Interviewer: A tryptophan in a loop at the tail of the chain marks this site on a bacterial mRNA interferase.

The target is: MVIQRGDVFWAELALATGSAPAGRRPVVVIQRDAINQSRFNSVVVVPLTSQIQHAHVSGNVLLHKNEANLPRPSVARATHVMVVDKSDLREKIGTLTRERLEEIVEAVCWVIGRGTITLPHELDTNEPWE

The starting minibinder is: MREFTPEEETRYYNRMIKTMSLPLLMALVEFFKGGGKDIERFLRRARLSPEDKRRFREILRNPRHFRFLKRLVESGDDQ

Predicted structure:
Amino acid sequence: MVIQRGDVFWAELALATGSAPAGRRPVVVIQRDAINQSRFNSVVVVPLTSQIQHAHVSGNVLLHKNEANLPRPSVARATHVMVVDKSDLREKIGTLTRERLEEIVEAVCWVIGRGTITLPHELDTNEPWE
Amino acid sequence: MREFTPEEETRYYNRMIKTMSLPLLMALVEFFKGGGKDIERFLRRARLSPEDKRRFREILRNPRHFRFLKRLVESGDDQ
Repeated sequence: MVIQRGDVFWAELALATGSAPAGRRPVVVIQRDAINQSRFNSVVVVPLTSQIQHAHVSGNVLLHKNEANLPRPSVARATHVMVVDKSDLREKIGTLTRERLEEIVEAVCWVIGRGTITLPHELDTNEPWE
Repeated sequence: MREFTPEEETRYYNRMIKTMSLPLLMALVEFFKGGGKDIERFLRRARLSPEDKRRFREILRNPRHFRFLKRLVESGDDQ
């Protein structure tokens, strides 16, 4: 199985209580390819949820339907960055663009105490279509 | 003159959602899950602050916001 940074996979995750249906959740690979190509069995990922309310949380990133072939709009939960075994990665869904991957990585960096994001009271709500 | 990609649209609403209170966001979700009709009837029973009710109306008065949020809620919780 080829695992590359920015790939989105179905993964079998350990369940948190009260979470979405058991066992399967999309994840984004954020680990460097040098490590992905090694014999190291772990992969650093960001889990996705279809529960849109999680987009409210600072740091989390909303992804649109069909982005990386996602079947529905999803939220990348940067607050829940985690390690999984390579064997827990199942089917590849698709691959994020470099720009979207970087947004998620930047959010993870902010969560772990490096870098910045724009806070809610600082957000520019200018419409891009104007 | 104004054209935006699905990515630009999603980034805009990602920012917009982060400026909402959680009660306001959940009210929008429940409104669209309930069919997305009759804003004032919904707001009469909603447990929202006057500020959140005002913002609820402002958001849904904009047809672009209405359409996007409706699509988002209906697609996000589908099976």

Designer: Every structure and binding effect we discuss is computed, not measured.

Interviewer: Would you expect Y12R+N62R to loosen this binder's hold on the target?

Designer: Yes, the predicted hold loosens, and no reliable bound arrangement emerges. The binder's Tyr12 hydrogen-bonds to the target's Thr125 backbone and lies against Glu127, Pro128 and Trp129, while binder Asn62 only grazes Glu127. Losing the ring is a plausible cause, but the mutations aren't separated. The start remains the working design.

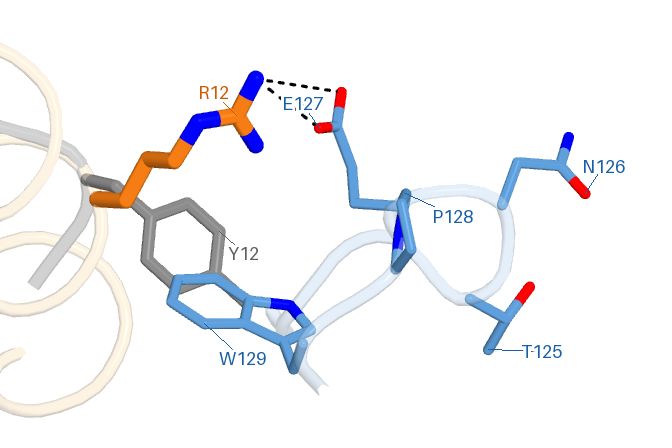
Y12R is shown near target Thr125 to Trp129, with the old side chain gray, the new one orange and target residues blue. Throughout, dashed lines are the polar contacts of just the one model drawn; a bond that most other predictions lack is treated as absent in the text.

Interviewer: Does S75E weaken binding?

Designer: No, it greatly strengthens predicted binding and joins the working design. Serine, in the binder's fifth helix, touches target Pro73; glutamate also reaches Lys65. A long acidic side chain may suit that positively charged neighbourhood. Elsewhere, binder Glu7 gains a hydrogen bond to target His64.

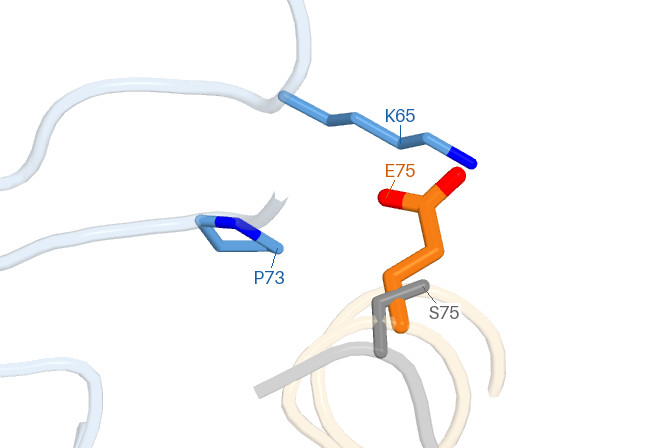
S75E is shown with target Lys65 and Pro73.

Interviewer: Does K18P+E75D hurt binding?

Designer: Yes, predicted binding suffers badly, so neither stays. Lys18, in the binder's first helix, hydrogen-bonds to the target backbone at Ala55 and Asn60. Proline merely touches target His56 and may distort the helix. Aspartate keeps glutamate's contacts, which casts suspicion on proline without isolating it.

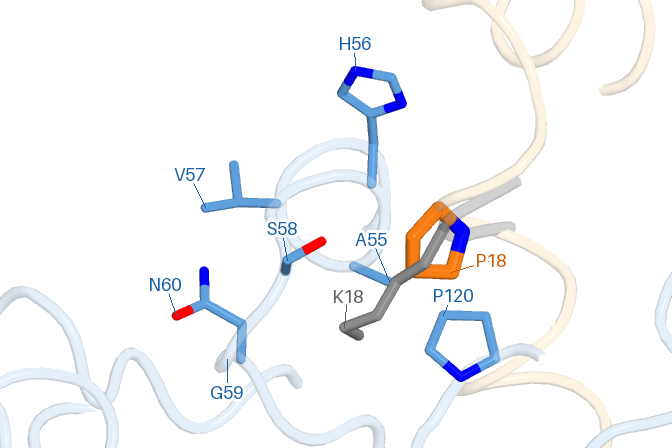
K18P is shown with target Ala55 to Asn60 and Pro120.

Interviewer: Would you expect R11Y to loosen the hold?

Designer: Yes, the modelled hold loosens sharply, so the binder keeps Arg11. It forms a salt bridge with target Glu103, whereas tyrosine lies against target Trp129 instead. Aromatic contact apparently cannot replace that charge pairing.

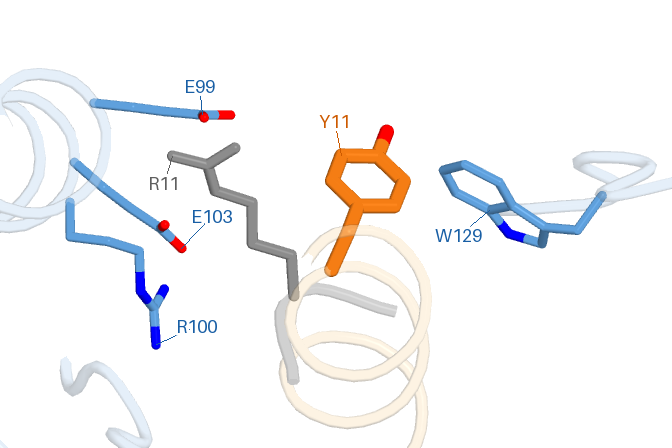
R11Y is shown with target Glu99, Arg100, Glu103 and Trp129.

Interviewer: Does N14R+T19G weaken binding?

Designer: Yes, severely in the prediction, and both are dropped. Binder Asn14 hydrogen-bonds to the backbone of target Leu62, while binder Thr19 just brushes target Pro120. The variant cannot be placed with confidence. Arginine might crowd the interface, or glycine might destabilize the first helix.

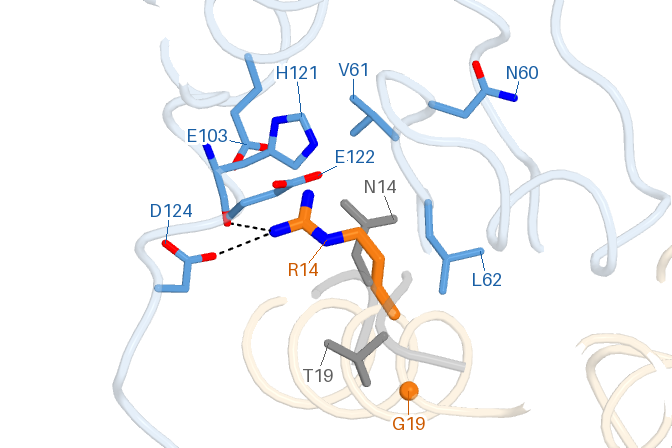
N14R+T19G is shown with target residues including Asn60, Leu62, His121 and Asp124.

Interviewer: Does D77G hurt binding?

Designer: No, it is predicted to help, and it is carried forward. Asp77, in the binder's tail, hardly reaches target Arg72. Glycine makes a backbone-to-backbone hydrogen bond with target Ser50, perhaps because its flexibility lets the tail settle. Binder Glu75 also trades its contact with target Lys65 for a backbone hydrogen bond to Arg72.

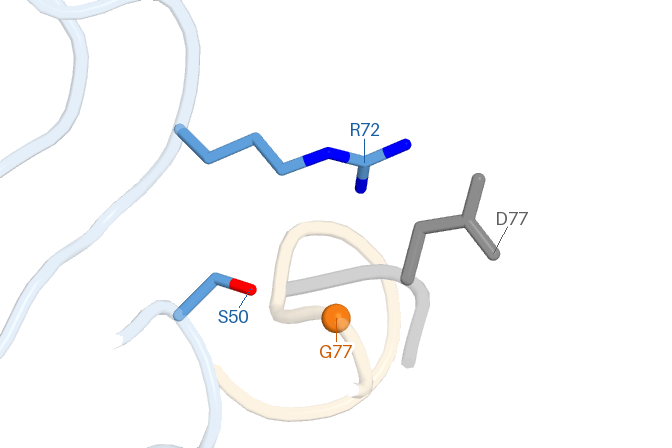
D77G is shown with target Ser50 and Arg72.

Interviewer: Would you expect F4L+V29I to loosen the hold?

Designer: No, the computed hold tightens, and both enter the working design. Leucine, in the binder's opening loop, rests on target Pro128 and Trp129 as phenylalanine does. In the second helix, valine barely meets target Ile52, whereas isoleucine sits against Gln53. That extra reach may help, though either mutation could be responsible.

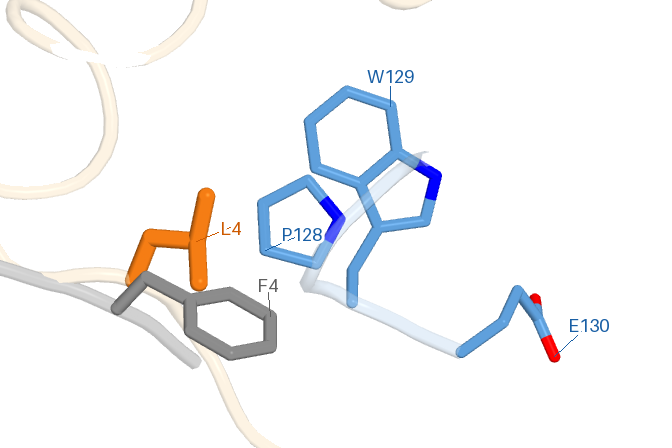
F4L is shown with target Pro128, Trp129 and Glu130.

Interviewer: Does E75V weaken binding?

Designer: Yes, predicted binding falls steeply, so glutamate stays. Valine still touches target Pro73, but the backbone hydrogen bonds from binder positions 75 and 76 to target Arg72 disappear, as do the first helix's bonds to target Asp124 and Thr125. An uncharged, branched residue may seat this helix end poorly.

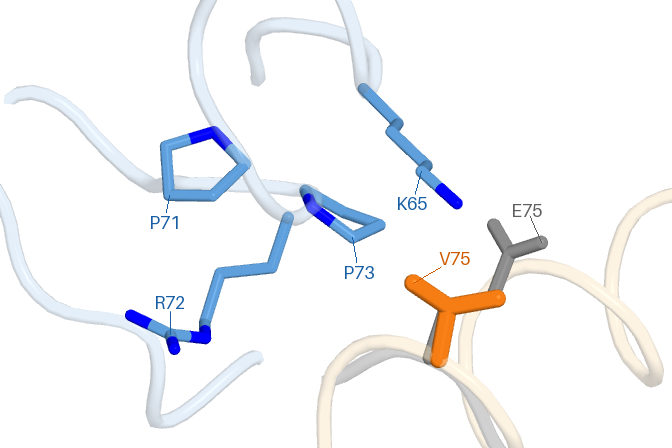
E75V is shown with target Lys65, Pro71, Arg72 and Pro73.

Interviewer: Does E7N+L72V hurt binding?

Designer: No, predicted binding is essentially unchanged, and the working design stands. Asparagine removes a negative charge near target Glu99 and hydrogen-bonds to His64. Valine keeps leucine's contacts with target Ile52 and Pro73 but loses Leu62, which binder Phe68 now touches. The mutations could be neutral or could offset each other.

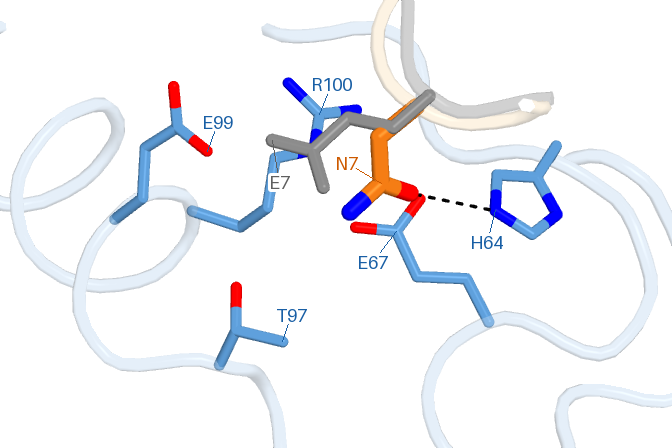
E7N is shown with target residues including His64, Glu99 and Arg100.

Interviewer: Would you expect K18R to loosen the hold?

Designer: No, the modelled hold is about the same, and lysine stays. Arginine preserves the hydrogen bond to the target's Asn60 backbone but loses the one to Ala55, which binder Asn14 picks up. That exchange may explain the tolerance.

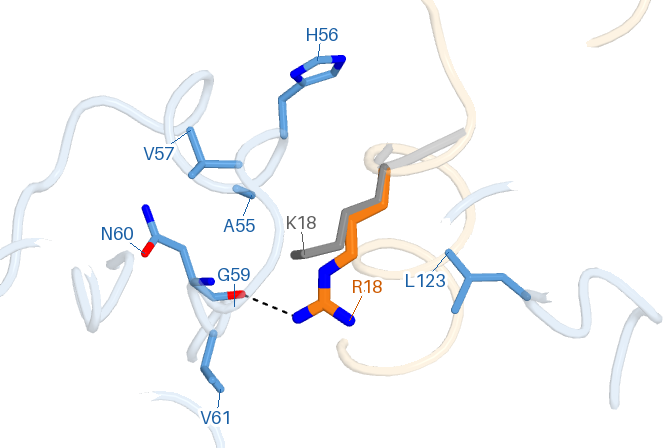
K18R is shown with target residues including Ala55, His56 and Asn60.

Interviewer: Does R64Y weaken binding?

Designer: No, computed binding looks unaffected, so the mutation isn't adopted. Arginine and tyrosine both lean on target Trp129 from the binder's fifth helix, suggesting that either offers the ring an adequate surface.

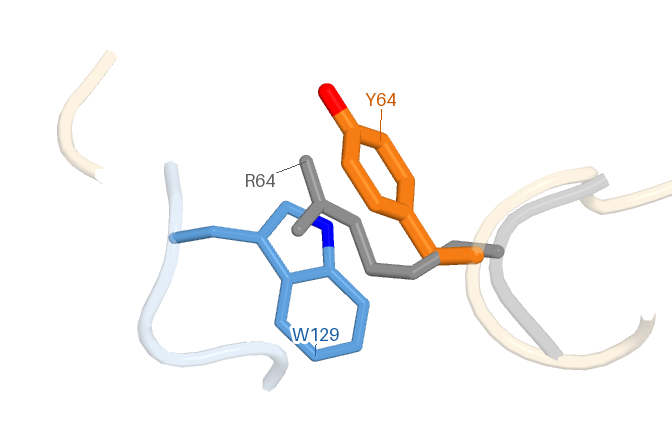
R64Y is shown with target Trp129.

Interviewer: Does E75F hurt binding?

Designer: Yes, the predicted loss is large, and glutamate again stays. Phenylalanine retains contact with target Pro73, but the binder's backbone loses hydrogen bonds to target Arg72 and Arg25. Taken with valine, this suggests that hydrophobic contact with the proline is not enough.

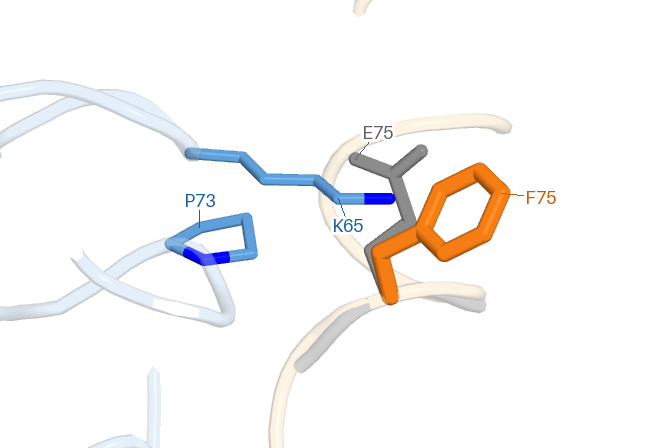
E75F is shown with target Lys65 and Pro73.

Interviewer: Would you expect L72Y to loosen the hold?

Designer: Yes, the predicted hold is far looser, so leucine remains. Both side chains touch target Ile52, Leu62 and Pro73, so those contacts don't explain it. Hydrogen bonds to target His56, Arg72 and Glu127 vanish elsewhere, hinting that the bulkier ring shifts the binder.

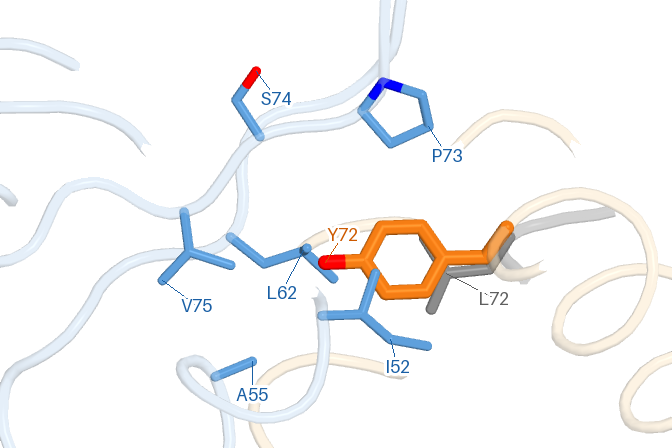
L72Y is shown with target residues including Ile52, Leu62 and Pro73.

Interviewer: Does L25H+Q79I weaken binding?

Designer: Yes, drastically in the prediction, with no dependable model of the complex, and neither is kept. Binder Leu25 nestles against target Gln53 and His56, while the backbone of binder Gln79 bonds to target Arg25, Thr49 and Ser50. Polar histidine might spoil the packing, or isoleucine might reposition the tail.

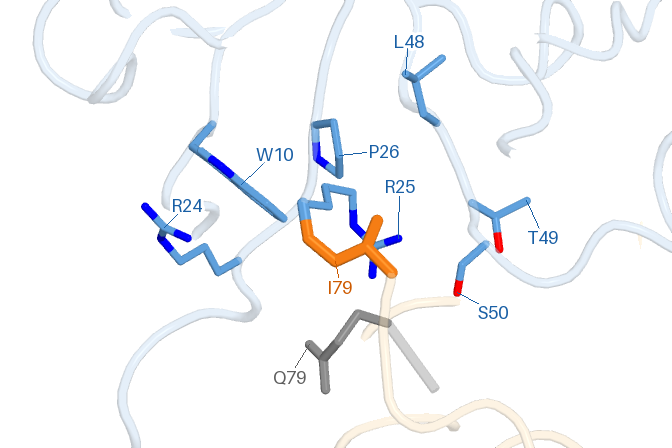
Q79I is shown with target residues including Arg25, Thr49 and Ser50.

Interviewer: Does T10W+I29Q hurt binding?

Designer: Yes, modelled binding is much worse, and both are discarded. Binder Thr10 fits against target Leu62, Leu63 and His64. Tryptophan adds Pro73, but neighbouring binder residues lose contacts with target His64 and Arg100. Glutamine, meanwhile, largely gives up isoleucine's contact with target Gln53. Crowding, lost packing or both could be at work.

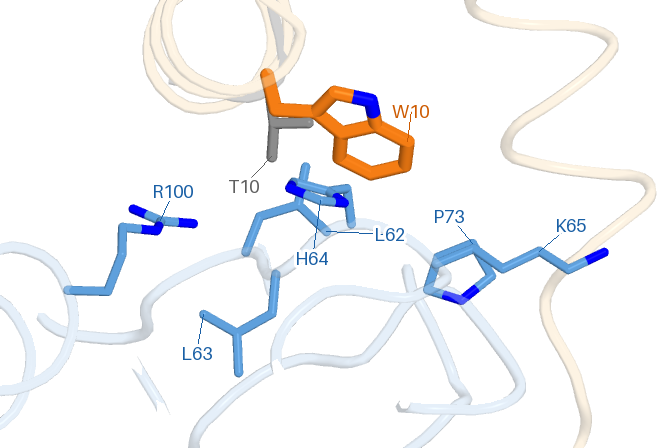
T10W is shown with target Leu62 to Lys65, Pro73 and Arg100.

Interviewer: Would you expect H65W to loosen the hold?

Designer: Yes, the computed hold loosens greatly, so histidine stays. From the binder's fifth helix, it hydrogen-bonds to target Glu127 and touches Trp129. Tryptophan finds no lasting contact, and binder Tyr12 loses its bond to target Thr125. The larger ring probably fits poorly beside the target's tail.

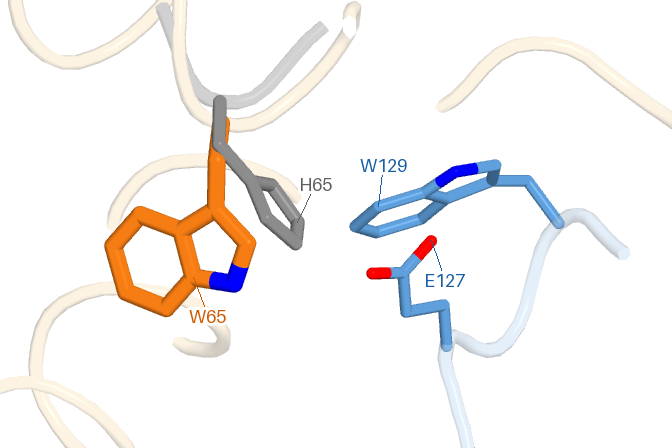
H65W is shown with target Glu127 and Trp129.

Interviewer: Which design comes out best overall?

Designer: The one carrying F4L+V29I+S75E+D77G. It is predicted to bind far better than the start, with a confidently modelled interface.

Its sequence is: MRELTPEEETRYYNRMIKTMSLPLLMALIEFFKGGGKDIERFLRRARLSPEDKRRFREILRNPRHFRFLKRLVEEGGDQ

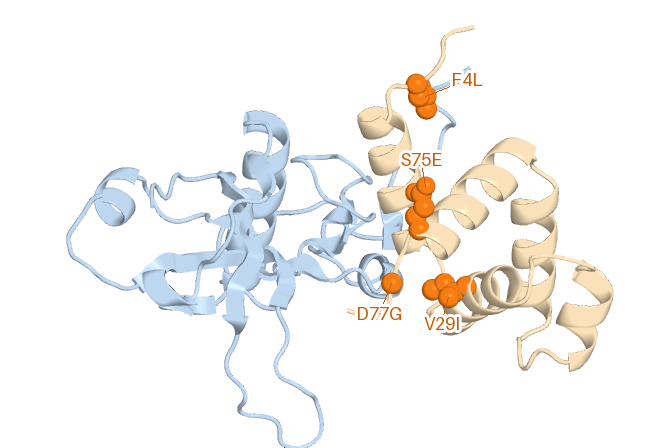
The whole final complex is shown with the target pale blue, the binder pale orange and side chains that differ from the start as orange spheres.

Interviewer: What does this target want from a binder?

Designer: The predictions most clearly favor binder Glu75 beside target Pro73, Arg11 facing target Glu99 and Glu103, and Gly77 where the tail meets target Ser50. They also favor moderate size: aliphatic Leu72 on the target's hydrophobic patch, and hydrogen-bonding His65 beside target Glu127. Binder position 18 accepts either lysine or arginine as a long donor to the target backbone, and position 64 accepts arginine or tyrosine.

Paired mutations give less certain support to the binder's Leu4, Leu25 and Ile29 for packing, its compact Thr10, and its Tyr12, Asn14 and Gln79 for hydrogen bonds.

The predictions argue against hydrophobic residues at binder position 75, tyrosine at 11 or 72, tryptophan at 65 and, more tentatively, proline or glycine within the first helix. On this surface, they favor side chains that leave the surrounding backbone hydrogen bonds intact over ones that simply add bulk.